Student: The target is a BON domain-containing protein from an unclassified Rhizobium, possibly just one domain of it: MVMPERNFHGLRPQSDLETPNGASLETRVANALAKDGSLDASNIVVIDVNGQITLRGAVSSKAEARRATEVAGSIDGVSSIVNDLEIVAGNG

The starting binder is a nanobody: EVQLVESGGGLVQPGGSLRLSCAASGFTIDDKTIAWFRQAPGKEREGVSGIDTDIGLPYYADSVKGRFTISSDNAKNTVYLQMNSLRPEDTAVYYCARAKRTIYLNLSASYFDYWGKGTLVTVSS

Predicted structure:
Amino acid sequence: MVMPERNFHGLRPQSDLETPNGASLETRVANALAKDGSLDASNIVVIDVNGQITLRGAVSSKAEARRATEVAGSIDGVSSIVNDLEIVAGNG
Amino acid sequence: EVQLVESGGGLVQPGGSLRLSCAASGFTIDDKTIAWFRQAPGKEREGVSGIDTDIGLPYYADSVKGRFTISSDNAKNTVYLQMNSLRPEDTAVYYCARAKRTIYLNLSASYFDYWGKGTLVTVSS
Repeated sequence: MVMPERNFHGLRPQSDLETPNGASLETRVANALAKDGSLDASNIVVIDVNGQITLRGAVSSKAEARRATEVAGSIDGVSSIVNDLEIVAGNG
Repeated sequence: EVQLVESGGGLVQPGGSLRLSCAASGFTIDDKTIAWFRQAPGKEREGVSGIDTDIGLPYYADSVKGRFTISSDNAKNTVYLQMNSLRPEDTAVYYCARAKRTIYLNLSASYFDYWGKGTLVTVSS
């Protein structure tokens, strides 16, 4: 269940752990990426269109891009993932 | 022009192995998803395995996990499907296909914009 297609509006987590039914798919994926200790998600933008998640922005390595894709794919409601991440080593 | 040319099909006994190749031309595979699909007579085309050639992330249909291995050689612009422990139900025409960008999880044929002509694999005693 999701609101009409929107970027990160009007949702409030109820705790440090996000509840699936209280947040958009974009928000649930973004939070999962932010919680993953093996990657820095601060420069990743998550876009949902009907269950197709696009990951856009930058990560510092191919390993981080792979991990972000795996994490996004583990979230209920994601049907496919488009990996549009740029690898920007060190200072990007 | 974009082309995908499959090779390596043939007749093999149950339990045997084949290695399929998908040679790409007209584009480089290094930022694409390349996938194998198959179609048995009278059945719909189904996704078998795919690989994000940039980050090296493979995908396998449940029916082939543990038996098939996908890999890429970006220098040769070629993707391979090693098929082991073949069964009669693996008999099909195998197609190589390209998506414009990297796609993971769902090998729906609708995501793929270029297709090879296919190579026949027959598993029979």

Tutor: Every structure and binding change we discuss is a computer model's prediction, not a measurement.

Student: In the first trial, numbering sequentially along each chain, how does the binder's Arg101Met + Ile103Phe change predicted binding?

Tutor: It erodes predicted binding. Both replacements make CDR3 greasier, but neither the start nor the variant has a reliable placement on the target, so contacts can't explain the drop.

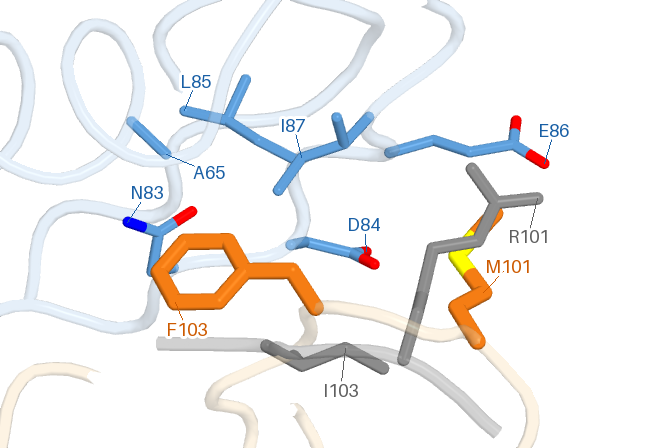
Arg101Met + Ile103Phe near the target's Asn83 to Ile87, with the old binder laid onto the new pose, old side chains gray, new ones orange and target residues blue. Only one of the repeated predictions is pictured each time, with dashes for its possible hydrogen bonds; the text follows the consensus of the predictions, so the two can differ.

Student: I only have budget for predicted improvements. Does Leu57Val qualify?

Tutor: It doesn't; predicted binding goes down. This CDR2 side chain becomes shorter, and the binder's placement remains uncertain.

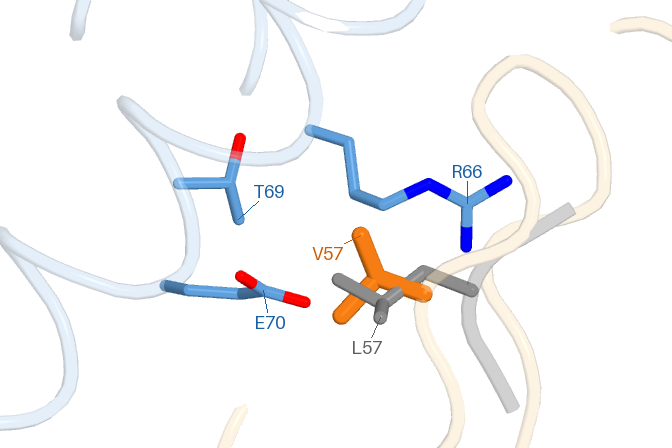
Leu57Val with the target's Arg66, Thr69 and Glu70.

Student: Is Asp54Glu + Tyr104Phe predicted to bind more poorly than the best design so far?

Tutor: Yes, it is a poorer binder in the model. It lengthens a CDR2 acid and removes a CDR3 hydroxyl, again with no trustworthy contacts to interpret.

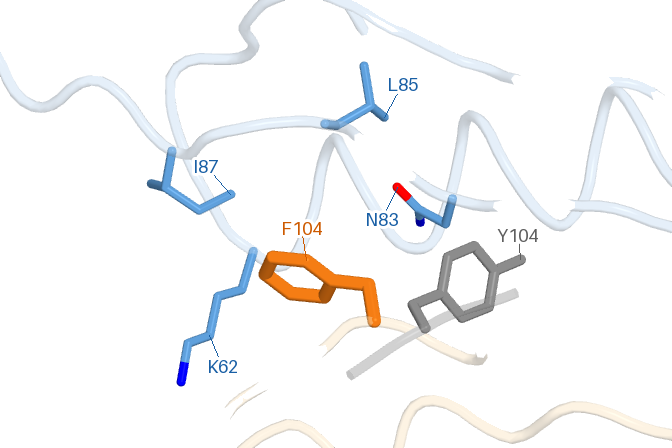
Tyr104Phe near the target's Lys62, Asn83, Leu85 and Ile87, with the old binder laid onto the new pose.

Student: What does Thr102His + Leu105Asn do?

Tutor: It leaves predicted binding about as is, so we keep the start. A credible pose does appear, with CDR3 along a target strand. His102 rests against the target's Asn83 and forms a backbone-to-backbone hydrogen bond with it, while Asn105 lies against the target's Ser80.

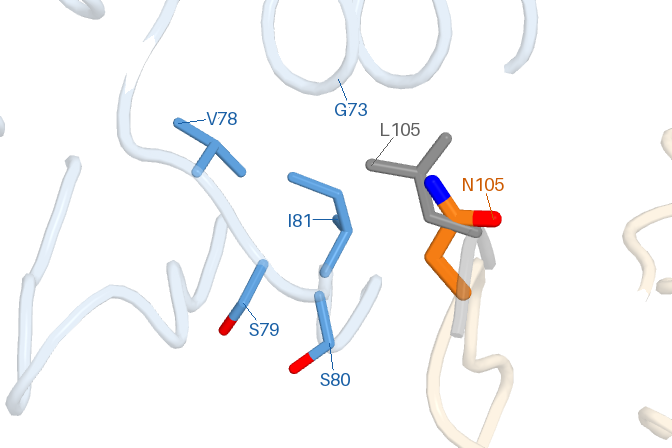
Leu105Asn with the target's Gly73 and Val78 to Ile81.

Student: Does Leu57Arg + Arg101His earn a place in my budget?

Tutor: It doesn't; computed binding falls. CDR2 gains a positive charge and CDR3 largely loses one, but without a dependable pose I can't say which matters.

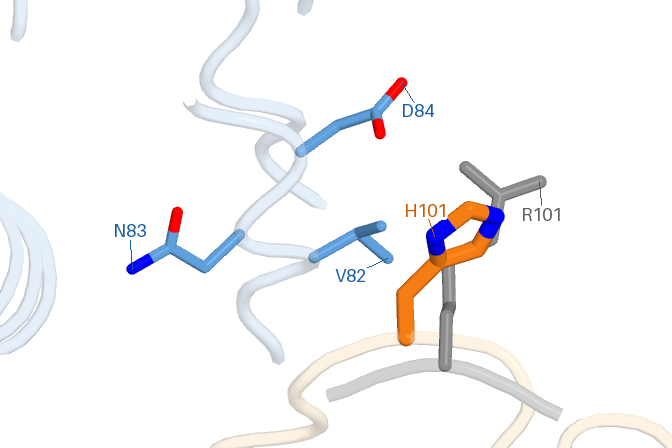
Arg101His with the target's Val82, Asn83 and Asp84.

Student: Is Thr102Asn a poorer binder in the model?

Tutor: No, it is predicted to bind far better, and becomes the best design so far. The binder now has a defined pose, with the backbone of Asn102 hydrogen-bonded to that of the target's Asn83. Threonine has the same backbone groups, so the side chain presumably acts indirectly, perhaps by letting CDR3 take a shape that pairs with the strand.

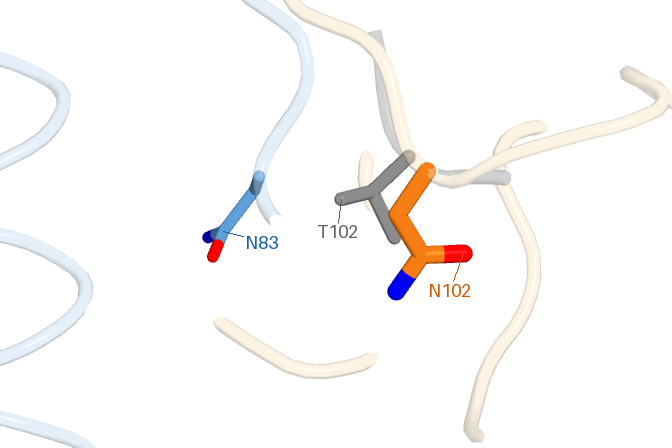
Thr102Asn with the target's Asn83.

Student: Briefly, what follows from adding Asp52Ile + Ser108Gly?

Tutor: It boosts predicted binding, and we carry both forward. In CDR2, Asp52 only grazed the target's Asn83, and Ile52 grazes both Asn83 and Thr69. Position 108 in CDR3 makes no lasting contact either way. The binder's Ile55 also trades Thr69 for Lys62 on the target's helix. Removing a charge beside the interface may help, but the two replacements can't be separated.

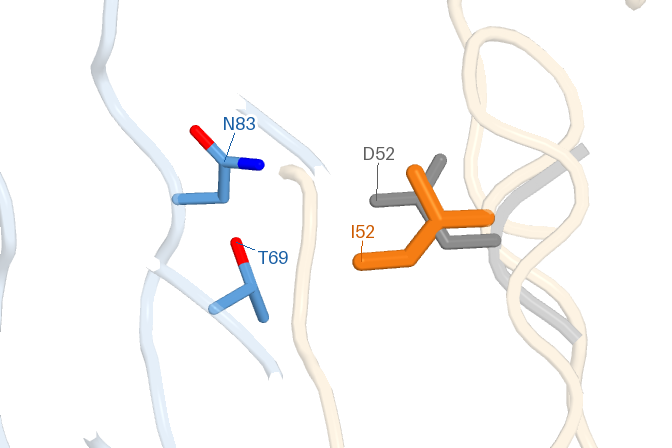
Asp52Ile with the target's Thr69 and Asn83.

Student: Would Gly56Asp + Leu105Arg be worth paying for?

Tutor: No, predicted binding goes down. Asp56 in CDR2 keeps the backbone hydrogen bond that glycine made to the target's Arg66. Leu105 lay against the target's Gly73, whereas Arg105 hydrogen-bonds to that residue's backbone, and the binder's Tyr111 loses a hydrogen bond to the target's Gln52. Glycine leaves an open patch on a helix, which may suit a nonpolar cover better than a charge.

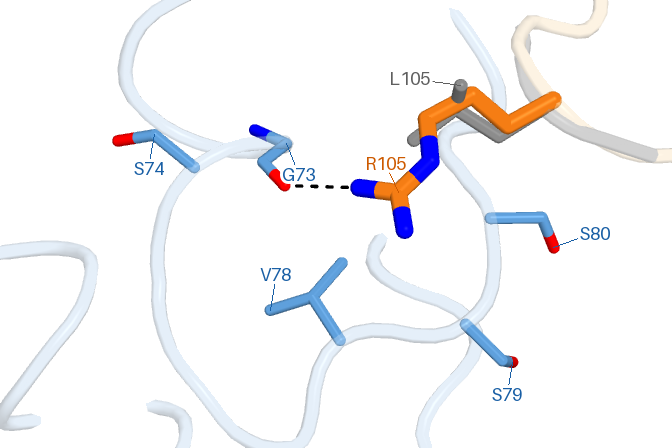
Leu105Arg with the target's Gly73, Ser74, Ser79 and Ser80.

Student: Does Gly56Ser + Tyr104Arg make a poorer binder?

Tutor: Yes, far poorer in the prediction, and the pose becomes unreliable. Gly56 had its bond to the target's Arg66. Tyr104 nestled against the target's Thr69 and Ile81 and paired backbones with Ile81, linking helix and strand. Arginine seems ill suited to that partly nonpolar site, though Ser56 may share the blame.

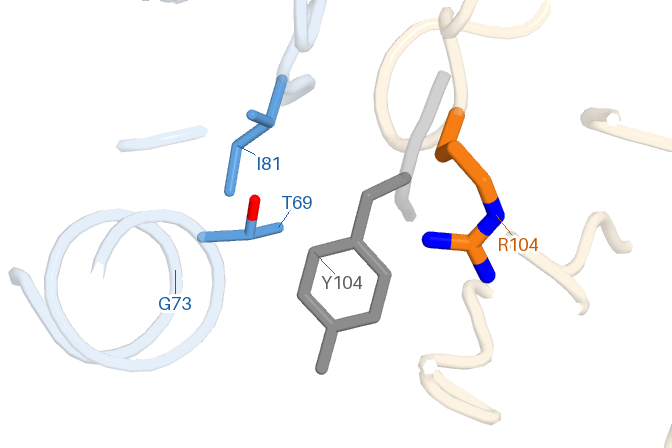
Tyr104Arg with the target's Thr69, Gly73 and Ile81.

Student: How does Asn102Leu affect things?

Tutor: It erodes predicted binding severely. Leucine keeps both the contact and the backbone bond with the target's Asn83, but the pose shifts. The binder's Ile55 leaves the target's Lys62 and Ala65, and Gly56 loses its bond to Arg66. The binder's Asp54 gains a salt bridge to that arginine and Tyr104 reaches the target's Gly73, apparently without compensating. I infer that the side chain at 102 influences how the whole binder sits.

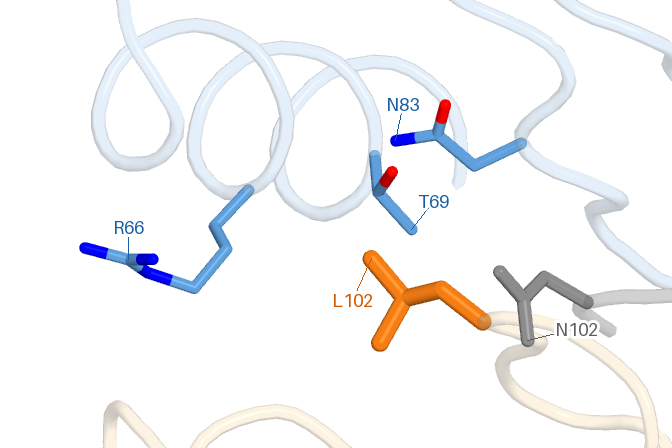
Asn102Leu with the target's Arg66, Thr69 and Asn83.

Student: Does Ile55Leu + Gly56Asp qualify for the budget?

Tutor: It qualifies; predicted binding goes up, making this the best design so far. Like isoleucine, Leu55 lies against Lys62, Ala65 and Arg66 on the target's helix. Both positions lose their backbone bonds to Arg66, which Asp56 only brushes, and the binder's Tyr111 loses its bond to the target's Gln52. These contacts don't explain the gain, though an acid near a lysine and an arginine could be electrostatically favorable.

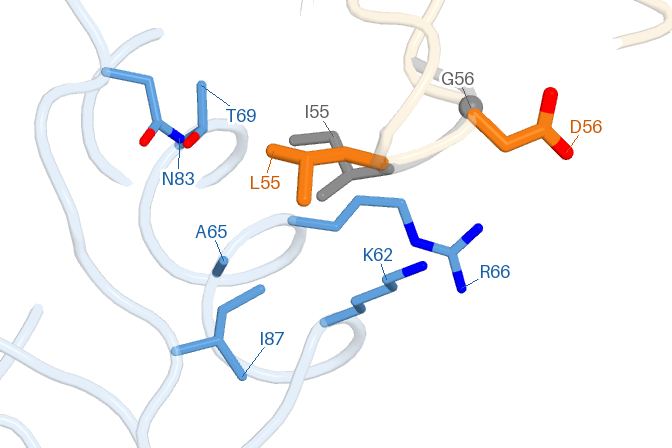
Ile55Leu + Gly56Asp with the target's Lys62, Ala65, Arg66 and Thr69.

Student: Is the reversion Leu55Ile a poorer binder?

Tutor: No, it is predicted to be about equivalent, and Leu55 stays. Both isomers cover the same three helix residues. That points to Asp56 as the source of the previous gain, and to Arg105 as the likelier problem in Gly56Asp + Leu105Arg.

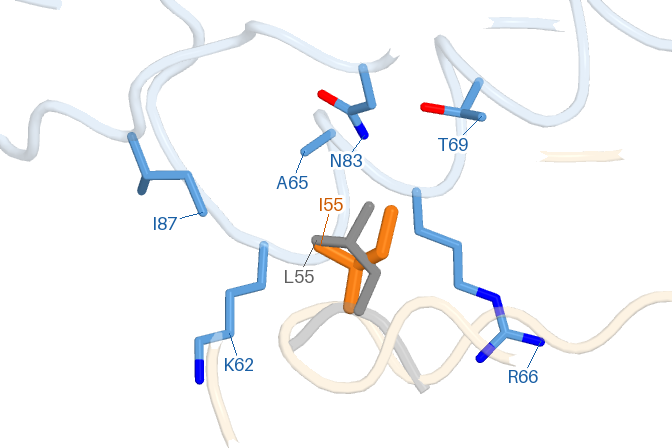
Leu55Ile with the target's Lys62, Ala65 and Arg66.

Student: And what is the effect of Leu55Phe?

Tutor: It erodes predicted binding. Phe55 keeps the target's Ala65 and Arg66, with a backbone bond to the latter, but gives up Lys62 for Asn83. An aliphatic side chain probably fits along this helix better than a broad, rigid ring.

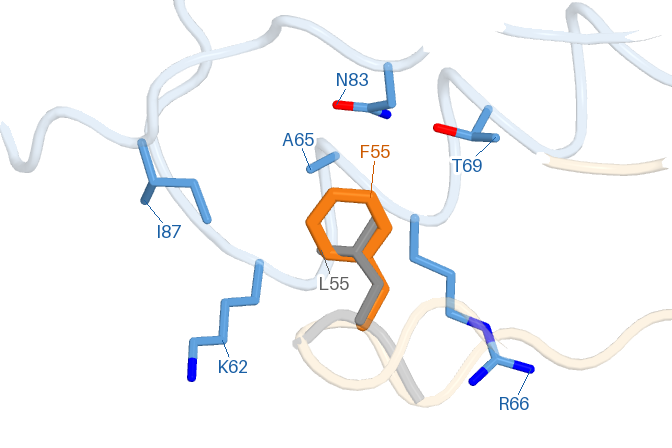
Leu55Phe with the target's Lys62, Ala65, Arg66 and Asn83.

Student: Should I spend anything on Tyr104Trp?

Tutor: No, computed binding declines. Tryptophan retains tyrosine's contacts with the target's Thr69 and Ile81, including the backbone bond, and adds Glu70. The binder's Tyr111 even regains its bond to the target's Gln52. The contacts don't account for the decline, although the larger ring may fit less comfortably.

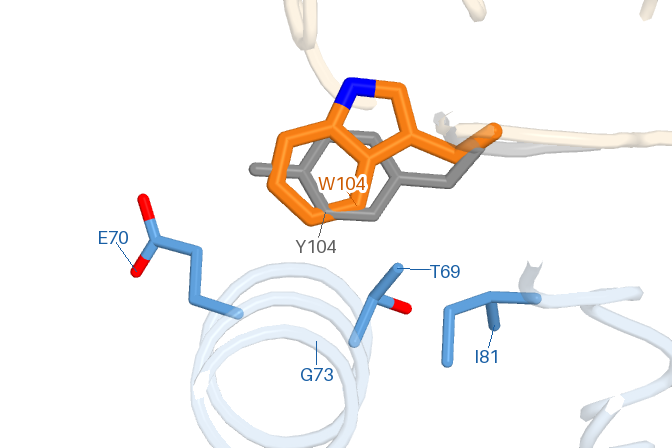
Tyr104Trp with the target's Thr69, Glu70 and Ile81.

Student: Is Tyr104Phe + Leu105Asn poorer than the best design so far?

Tutor: Yes, a poorer binder by prediction. Phe104 preserves tyrosine's contacts, but Asn105 merely skims the target's Gly73, Ser79 and Ser80, where leucine sat firmly against Gly73. The binder's Asp54 also loses a salt bridge to the target's Lys62. I suspect the lost leucine, but can't rule out the missing hydroxyl.

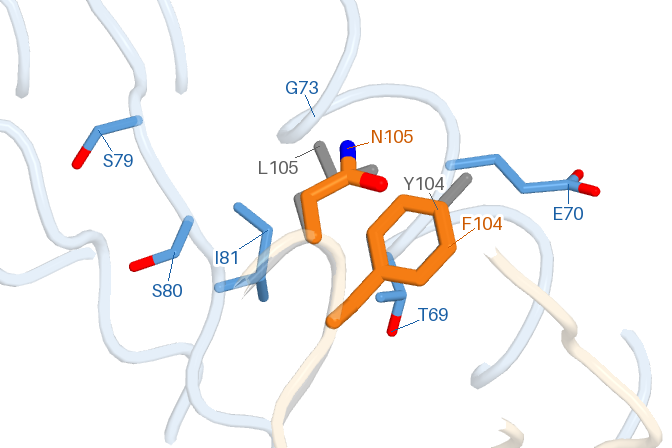
Tyr104Phe + Leu105Asn with the target's Thr69, Gly73, Ser80 and Ile81.

Student: What does Tyr111Glu do?

Tutor: It boosts predicted binding and joins the best design so far. Either residue at this CDR3 position makes only glancing contact with the target's Gln52, and the binder's Arg101 loses a salt bridge to the target's Asp84. The contacts offer no explanation for the improvement.

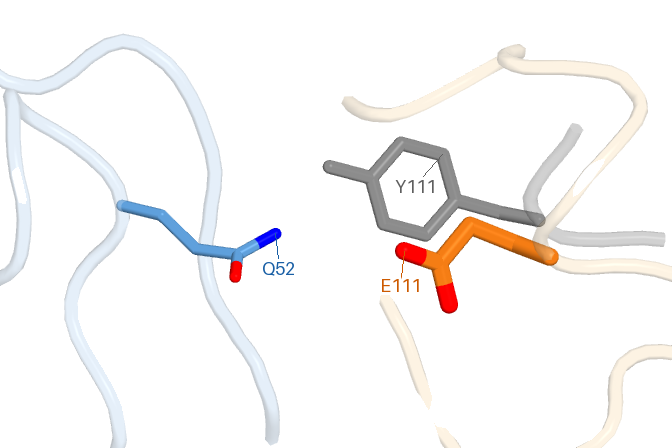
Tyr111Glu with the target's Gln52.

Student: Does Leu57Ala make the cut?

Tutor: It doesn't; predicted binding drops. Leu57 spans Arg66, Thr69 and Glu70 on the target's helix, while alanine holds no stable contact. Leucine probably has the reach to cover their nonpolar portions, which would also fit the earlier setback with valine.

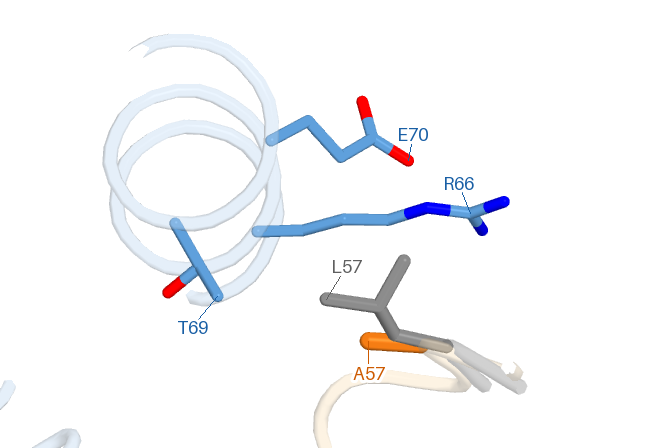
Leu57Ala with the target's Arg66, Thr69 and Glu70.

Student: Is Leu105Ala a poorer binder?

Tutor: Yes, it is predicted to be far poorer. Alanine loses the target's Gly73 and only brushes Ser79 and Ser80. Nearby, the binder's Ile103 replaces Asn106 against the target's Ser80, Asn106 pairs backbones with the target's Ser79, and Glu111 bonds to the target's Gln52. Those gains apparently can't make up for uncovering the glycine patch.

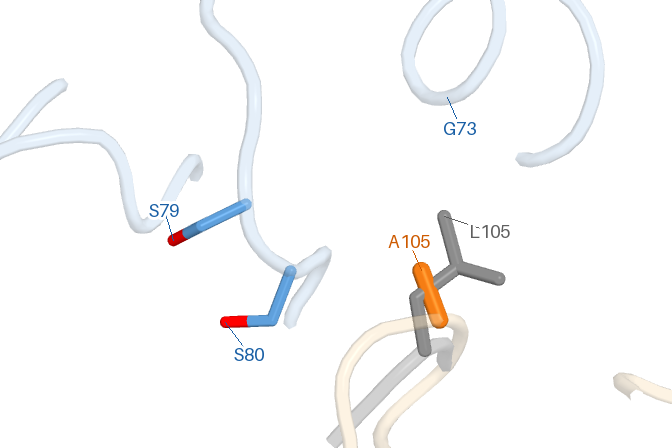
Leu105Ala with the target's Gly73, Ser79 and Ser80.

Student: How does Arg101Trp + Leu105Tyr change the prediction?

Tutor: It erodes predicted binding sharply. Arg101 rested against the target's Val82 and Leu105 against its Gly73, but with both rings installed no credible pose remains. Crowding is plausible, though either replacement could be responsible.

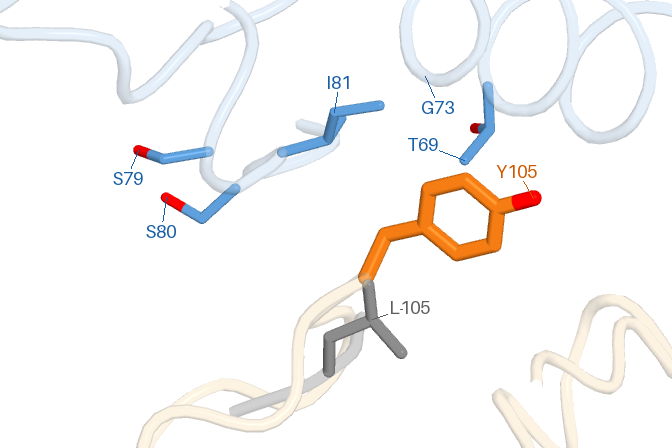
Leu105Tyr with the target's Thr69, Gly73, Ser80 and Ile81.

Student: Which design comes out best overall?

Tutor: The one with Asp52Ile + Ile55Leu + Gly56Asp + Thr102Asn + Ser108Gly + Tyr111Glu. It has a confidently modelled interface and is predicted to bind far better than the start: EVQLVESGGGLVQPGGSLRLSCAASGFTIDDKTIAWFRQAPGKEREGVSGIITDLDLPYYADSVKGRFTISSDNAKNTVYLQMNSLRPEDTAVYYCARAKRNIYLNLGASEFDYWGKGTLVTVSS

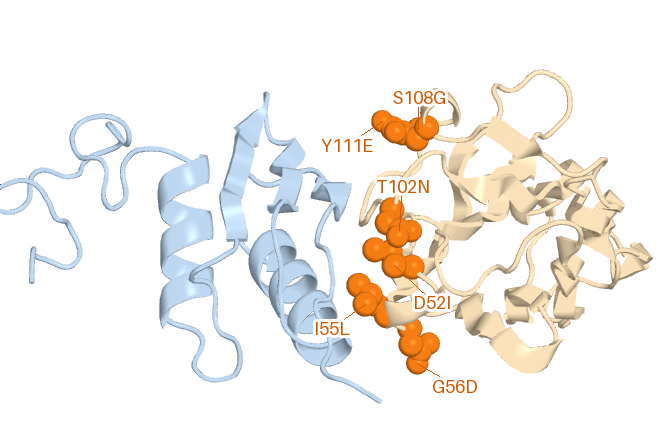
The whole final complex, with the target pale blue, the binder pale orange and side chains that differ from the start as orange spheres.

Student: So what does this target want from a binder?

Tutor: The predictions favor gripping a helix and the neighboring strand together. On the strand, the binder's Asn102 and Tyr104 pair backbones with the target's Asn83 and Ile81, flanked by Arg101 against the target's Val82 and Asn106 against its Ser80. Position 102 does best with small, polar asparagine, and 104 with tyrosine, which also reaches the helix at Thr69.

Along the helix, the model favors medium-sized aliphatic side chains: leucine or isoleucine at binder position 55 over the target's Lys62, Ala65 and Arg66, leucine at 57 over Arg66, Thr69 and Glu70, and leucine at 105 over Gly73. In the final model, the backbones of the binder's Leu55 and Asp56 both hydrogen-bond to the target's Arg66. Acids at binder positions 56 and 111 are favored too, for less clear reasons.

The predictions argue against shrinking the binder's Leu57 or Leu105, enlarging 55 to phenylalanine or 104 to tryptophan, and putting leucine at 102. Arginine at 104 or 105 also looks unfavorable, though each was only tried alongside another replacement. An added hydrogen bond or salt bridge is no assurance of better predicted binding, especially when it comes at the cost of nonpolar cover on the helix.